Fitting a nanobody to a mixed surface on an adenylyltransferase

A protein surface that mixes greasy and charged side chains asks a binder to cover the first kind without cutting the second off from water or a polar partner. This site, on a probable nicotinate-nucleotide adenylyltransferase from Carboxydothermus hydrogenoformans, posed that problem, with helical leucines lying beside acidic residues, polar loops and strands. Every structure here was modeled, and every binding outcome is a prediction drawn from those models rather than a measurement.

Target sequence: MAGAKIGIFGGSFNPVHLGHLVLAREAFWQAKLNQVIFIPAKIPPHKKEGVISEQHRFQMLRLALKKYPEFSVSNIEFLRDKPSYTFDTVEELKLLYPHDELYFITGADGLLEITGWYRGEELLKKIPIIAVSRAGVSKEVFLNQVQYLKNRYRAQIIVVEMPEIGISSSLIRQRIREKLPYSHLIPVEVYDYIVANNLYR

Starting nanobody: QVQLQESGGGLVQAGGSLRLSCAASGTTISKYTVGWYRQAPGKERELVAGIKDEDNTGYADSVKSRFTISRDNAKNTVYLQMNSLKPEDTAVYYCAAVDKRTISQFYWGQGTQVTVSS

The two are predicted to dock like this:
Amino acid sequence: MAGAKIGIFGGSFNPVHLGHLVLAREAFWQAKLNQVIFIPAKIPPHKKEGVISEQHRFQMLRLALKKYPEFSVSNIEFLRDKPSYTFDTVEELKLLYPHDELYFITGADGLLEITGWYRGEELLKKIPIIAVSRAGVSKEVFLNQVQYLKNRYRAQIIVVEMPEIGISSSLIRQRIREKLPYSHLIPVEVYDYIVANNLYR
Amino acid sequence: QVQLQESGGGLVQAGGSLRLSCAASGTTISKYTVGWYRQAPGKERELVAGIKDEDNTGYADSVKSRFTISRDNAKNTVYLQMNSLKPEDTAVYYCAAVDKRTISQFYWGQGTQVTVSS
Repeated sequence: MAGAKIGIFGGSFNPVHLGHLVLAREAFWQAKLNQVIFIPAKIPPHKKEGVISEQHRFQMLRLALKKYPEFSVSNIEFLRDKPSYTFDTVEELKLLYPHDELYFITGADGLLEITGWYRGEELLKKIPIIAVSRAGVSKEVFLNQVQYLKNRYRAQIIVVEMPEIGISSSLIRQRIREKLPYSHLIPVEVYDYIVANNLYR
Repeated sequence: QVQLQESGGGLVQAGGSLRLSCAASGTTISKYTVGWYRQAPGKERELVAGIKDEDNTGYADSVKSRFTISRDNAKNTVYLQMNSLKPEDTAVYYCAAVDKRTISQFYWGQGTQVTVSS
């Protein structure tokens, strides 16, 4: 029996927002995935400035994804004593889902930086990449990077285009601090959770 | 709710065998993908074997062909058969379970010590 095609979407999700959901939906549809797993990162203590707890980020993801049966959230990176590297997380998932096809979903920023990640060159050889084109990186720079990684590392890369969406977690956090409206940038369940827990103030 | 208890660890001579057990309570283990992890002193925890279903298993290169993961649904238990043990297999072994359908939260046992002497 053929395995499922599973997208792996890592990030801080601080908080998760509508831009993340659009990105995951476009990757799901265009790359013909059966499932997307959101993996909130375990953040090193010295890099935790402005990042709320793992438990809050995990719960907000669970709430945001509740009505999407094709999406789920995993706490796999929270299980380590040390901050997780993407390479290690991918290796672990490949052993847990040995007959499934895993795909690593990243945006343009991640694609530009991936060779500098811990064992990033090995990662490029071990897992197909879903590279999502988005605002903030020129199409030329993005596509040149795609070709470079394919030629230099024989990377398997699926290019996904999404609508330009200027929503970021940092924008949302800034609006919360400045007491400006932000509820339209996130799912209502995440908004309710942020308010109920007085987050990002 | 989901509780996992490892057993079967101990002291064994190099070349010997051990069978670890991961017994589940509060749930049916077959709902889960189960992994066996190990952590040697001074090293990071590593996944050595996983089982999603009886014919869907994966192994780390360091243990391939020597370790076999299996599940007994009637006993609600996952096993790790460890053959041809080496001193470098010395570690605390943990089982962990994650719901196959949602792939959401991992549940951990408390660990069992395996010591392989030369």

Positions are numbered sequentially along each chain, without an antibody numbering scheme. At the start, binder residues T33, L47 and F106 all rested against target L96, while binder I103 lay against target I37 and Y97. The binder's Y37 hydrogen-bonded to target E92, and its K52 formed a salt bridge with target D100. Each mutant carried one replacement in the nanobody and was compared with the working design, the best one so far.

The mutant with I to H at position 103, in CDR3, was estimated to have lower affinity than the working design. Histidine kept the isoleucine's contacts with target I37 and Y97 and added hydrogen bonds to Q35 and Y97. Those bonds may not have repaid the cost of taking a polar ring out of water, and isoleucine stayed.

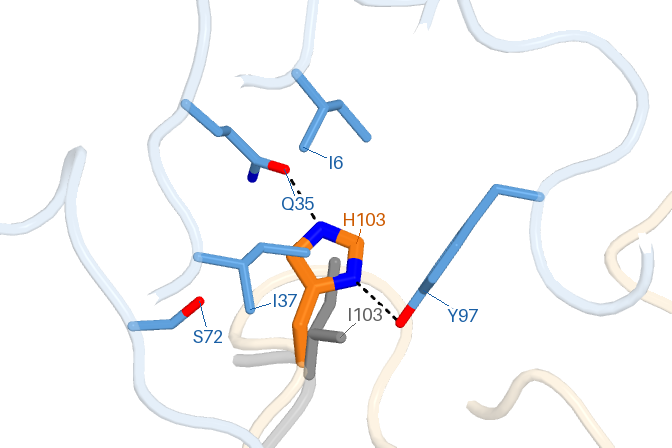
I to H at position 103 near target Q35, I37 and Y97, with the old side chain in gray, the new one in orange and target residues in blue. Dashes in these pictures mark polar contacts in a single prediction; the text counts only contacts that most of the models share.

Replacing D with S at position 55, in CDR2, was expected to leave affinity about the same. Both residues only grazed target H99, so the negative charge seemed to contribute little. The aspartate was retained.

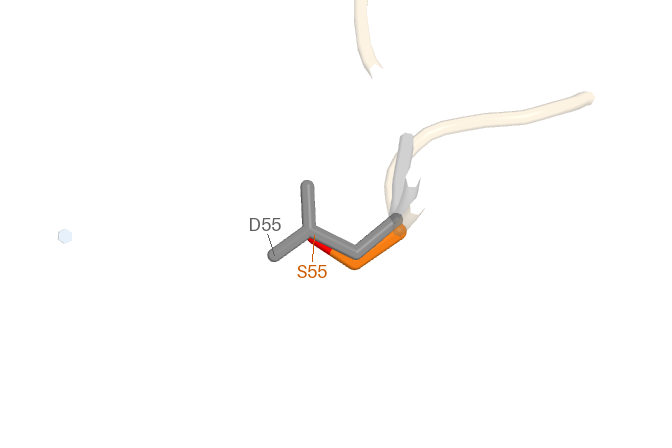
D to S at position 55, with no target residue close enough to be drawn.

With G to P at position 58, also in CDR2, predicted affinity fell sharply. Glycine had lightly brushed target L95 and P98, and the mutant could not be placed on the target with confidence. Proline adds bulk and restricts the backbone, either of which might have been responsible. It was discarded.

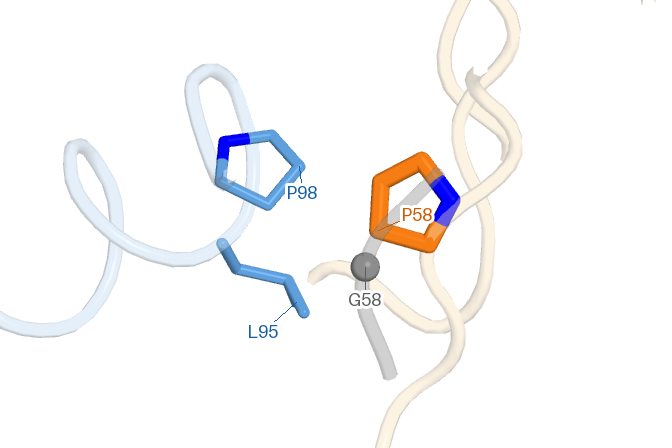
G to P at position 58, with target L95 and P98.

For N to K at position 56, in CDR2, the estimated affinity was higher than the working design's. Asparagine had lain against target P98 and H99, whereas lysine touched only H99. Binder K52 took up the P98 contact, and binder R101 gained hydrogen bonds to the backbone of target P69 and, through its own backbone, to Y97. Binder I103 let go of target I37. The benefit may have come from this wider resettling, and the mutant became the working design.

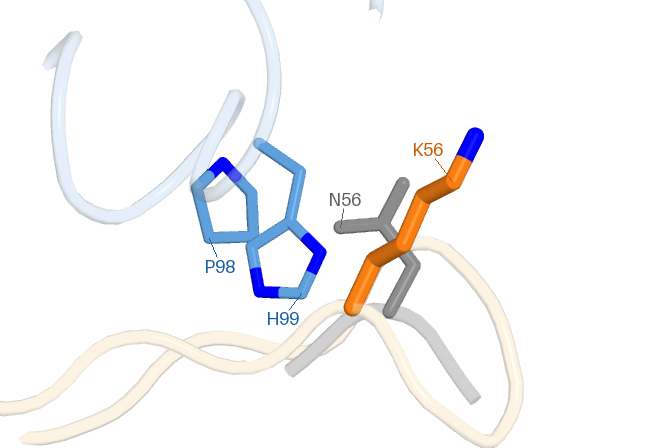
N to K at position 56, with target P98 and H99.

Changing T to S at position 102, in CDR3, was expected to raise affinity. Threonine had pressed against target S72, while serine made a backbone hydrogen bond to S74. Losing a methyl group perhaps let the loop sit more comfortably, although binder Y37 no longer packed against target E92. This replacement was carried forward too.

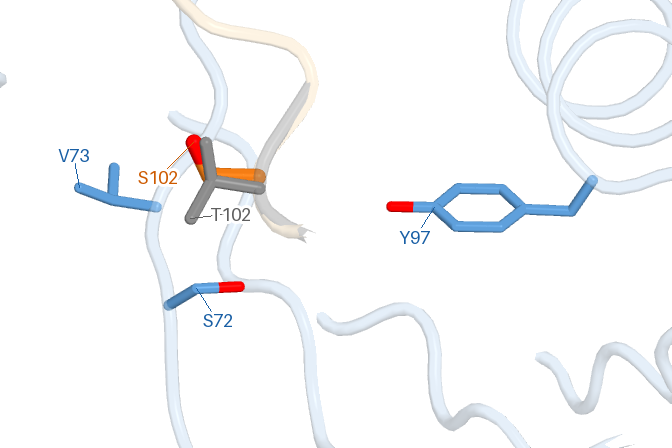
T to S at position 102, with target S72, V73 and Y97.

Under T to F at position 33, in CDR1, predicted affinity dropped steeply. Threonine had sat against target L96, and the mutant gave no reliable model of the complex. An aromatic ring can suit a leucine neighbor, but here it was probably too large. Threonine stayed.

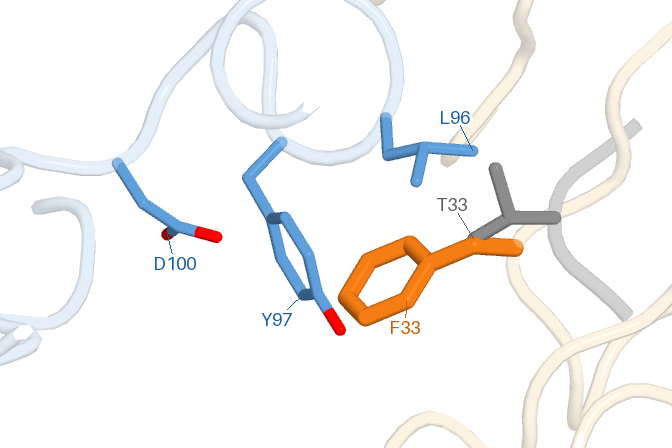
T to F at position 33, with target L96, Y97 and D100.

The mutant with I to S at position 103 had a far lower estimated affinity than the working design. By now isoleucine lay against target L96 and Y97, with a backbone hydrogen bond to S74. Serine merely skimmed V73. Binder K100 and R101 also lost hydrogen bonds, and a contact gained between binder W108 and target L79 did not compensate. Removing the hydrophobic bulk apparently loosened the loop, and serine was rejected.

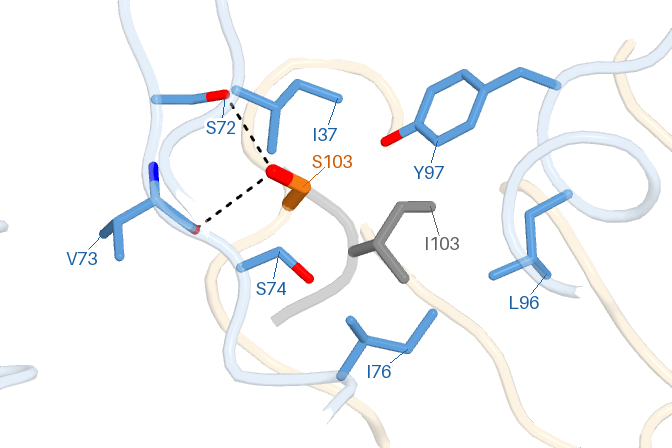
I to S at position 103, with target residues including V73, S74, L96 and Y97.

Replacing K with Y at position 56 was expected to reduce affinity greatly. Lysine had rested on target H99, but the tyrosine mutant had no trustworthy placement to inspect. A rigid ring may fit this spot less easily than asparagine or lysine did. Lysine remained.

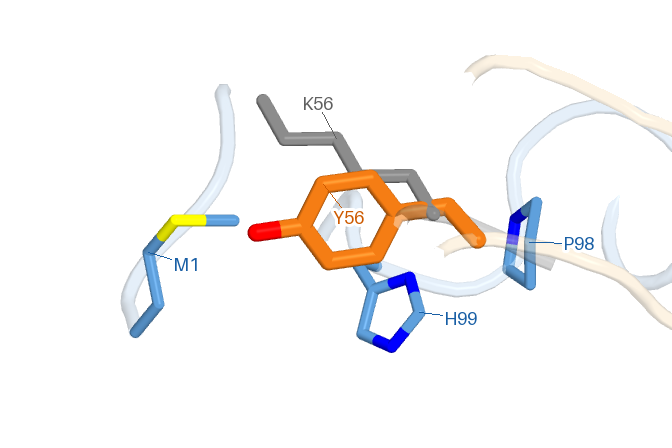
K to Y at position 56, with target M1, P98 and H99.

With I to L at position 103, predicted affinity moved upward. Leucine preserved the packing against target L96 and Y97 and the backbone bond to S74. Binder E44 gained a contact with target K82, while binder K100 and S104 lost backbone bonds to target Y97 and N75, respectively. These contacts did not clearly explain the gain, though branching farther from the backbone may have improved the fit. Leucine joined the working design.

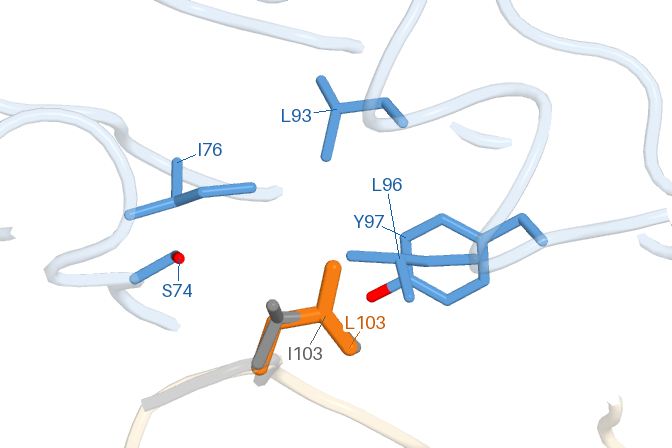
I to L at position 103, with target S74, I76, L93, L96 and Y97.

For L to N at position 103, estimated affinity was far below the working design's. Asparagine touched target I37, S74 and Y97 and hydrogen-bonded to Y97, but gave up L96 and the backbone bond to S74. Binder R101 lost its bonds to target Q35, P69 and Y97. An amide of roughly leucine's size seemed a poor substitute for hydrocarbon, and it was not kept.

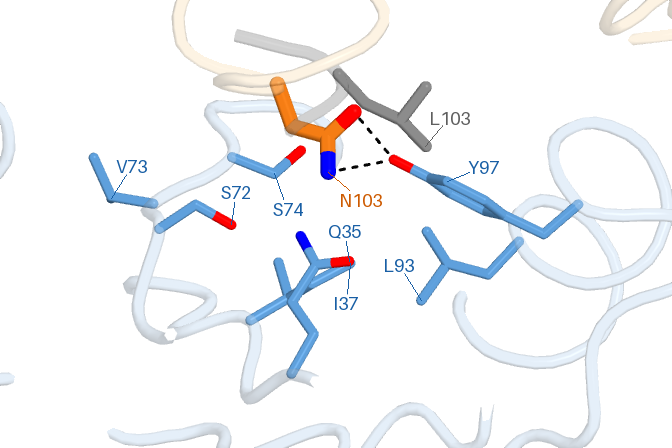
L to N at position 103, with target residues including I37, S74 and Y97.

Changing L to F at position 103 was expected to lower affinity by a wide margin. Phenylalanine also met target I37, S74 and Y97, losing L96 and the S74 backbone bond, and binder R101 lost its bonds to target P69 and Y97. Hydrophobicity alone was apparently not enough, and the position seemed to need a compact aliphatic shape. Leucine stayed.

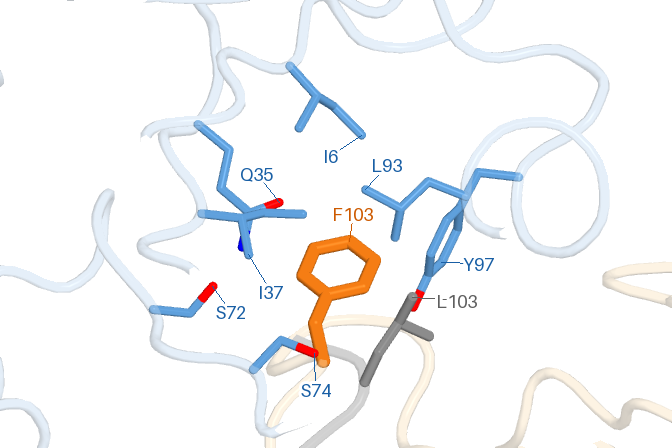
L to F at position 103, with target residues including I37, S74, L93 and Y97.

Under T to I at position 33, predicted affinity hardly moved. Isoleucine kept the contact with target L96 and also reached Y97. Binder K52 shifted from target P98 to Y97, and binder K100 and R101 gained hydrogen bonds to target Y97 and F71, respectively. A modestly larger side chain seemed to fit, but the extra contacts brought no clear benefit, so threonine was retained.

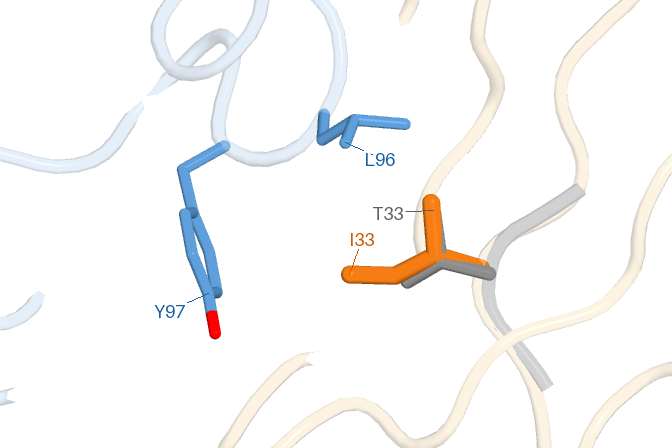
T to I at position 33, with target L96 and Y97.

The mutant with F to S at position 106, in CDR3, was estimated to bind far more weakly than the working design. Phenylalanine had covered the helical target residues I76 and L79, whereas serine scarcely reached L79. Binder L103 also lost its backbone bond to target S74. The ring probably both buried this greasy patch and steadied the loop, and it was left in place.

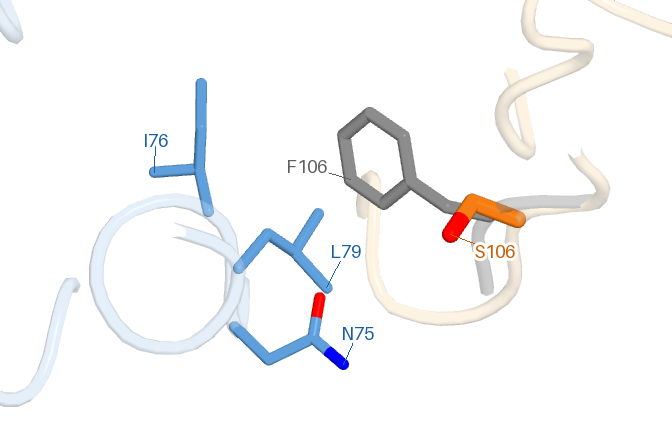
F to S at position 106, with target N75, I76 and L79.

Replacing D with Q at position 55 was expected to leave affinity essentially intact. Glutamine, like aspartate and serine, made only glancing contact with target H99, suggesting a position at the fringe of the interface. The working design was unchanged.

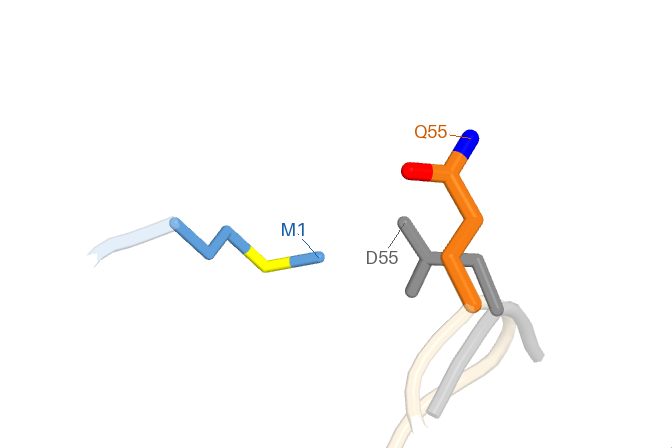
D to Q at position 55, with target M1.

With G to S at position 58, predicted affinity went down. Where glycine had only brushed target L95 and P98, serine pressed against L95 and hydrogen-bonded to its backbone. The new contacts did not explain the decline. Together with the proline result, it suggested that glycine's small size or backbone freedom mattered, and glycine stayed.

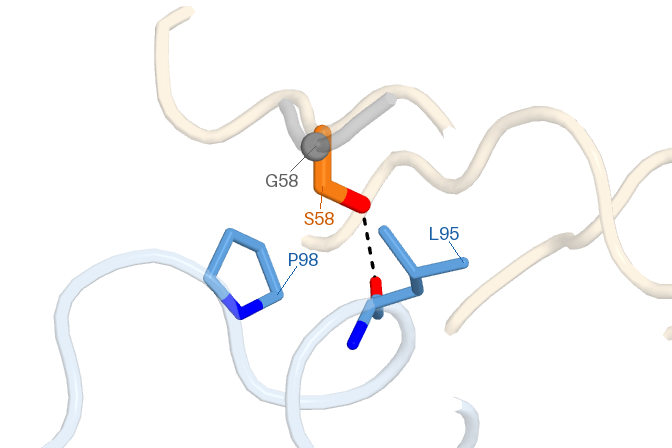
G to S at position 58, with target L95 and P98.

The best design combined N to K at position 56, T to S at position 102 and I to L at position 103. Its predicted affinity was far higher than the starting nanobody's, and its interface was modeled with confidence.

Final nanobody: QVQLQESGGGLVQAGGSLRLSCAASGTTISKYTVGWYRQAPGKERELVAGIKDEDKTGYADSVKSRFTISRDNAKNTVYLQMNSLKPEDTAVYYCAAVDKRSLSQFYWGQGTQVTVSS

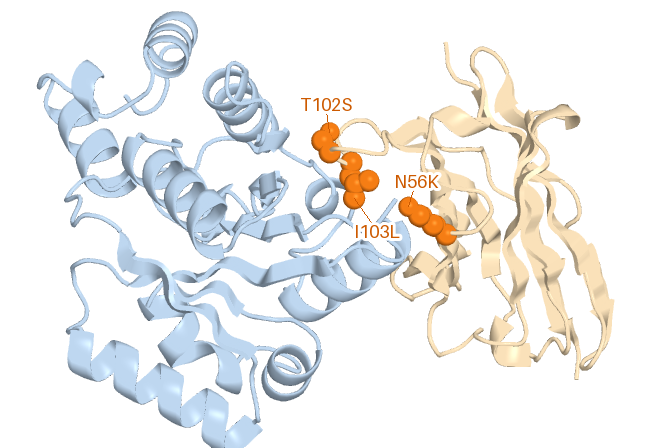
The whole final complex, with the target in pale blue, the binder in pale orange and side chains that differ from the start as orange spheres.

For this target, the predictions favored two hydrophobic anchors in CDR3: leucine at 103 against target L96 and Y97, and phenylalanine at 106 over target I76 and L79. They also favored lysine at 56 beside target P98 and H99, serine at 102, glycine at 58, and threonine or isoleucine at 33 against target L96. Position 55 accepted each polar residue tried. The final model drew further support from positions never varied, including binder L47 on the target's leucines, Y37 bonded to target E92, K52 paired with target D100, and R101 bonded to target Q35, P69 and Y97. The predictions argued against polar or aromatic residues at 103, the aromatic rings tried at 33 and 56, shrinking 106 to serine, and giving up the glycine at 58, even for a new hydrogen bond.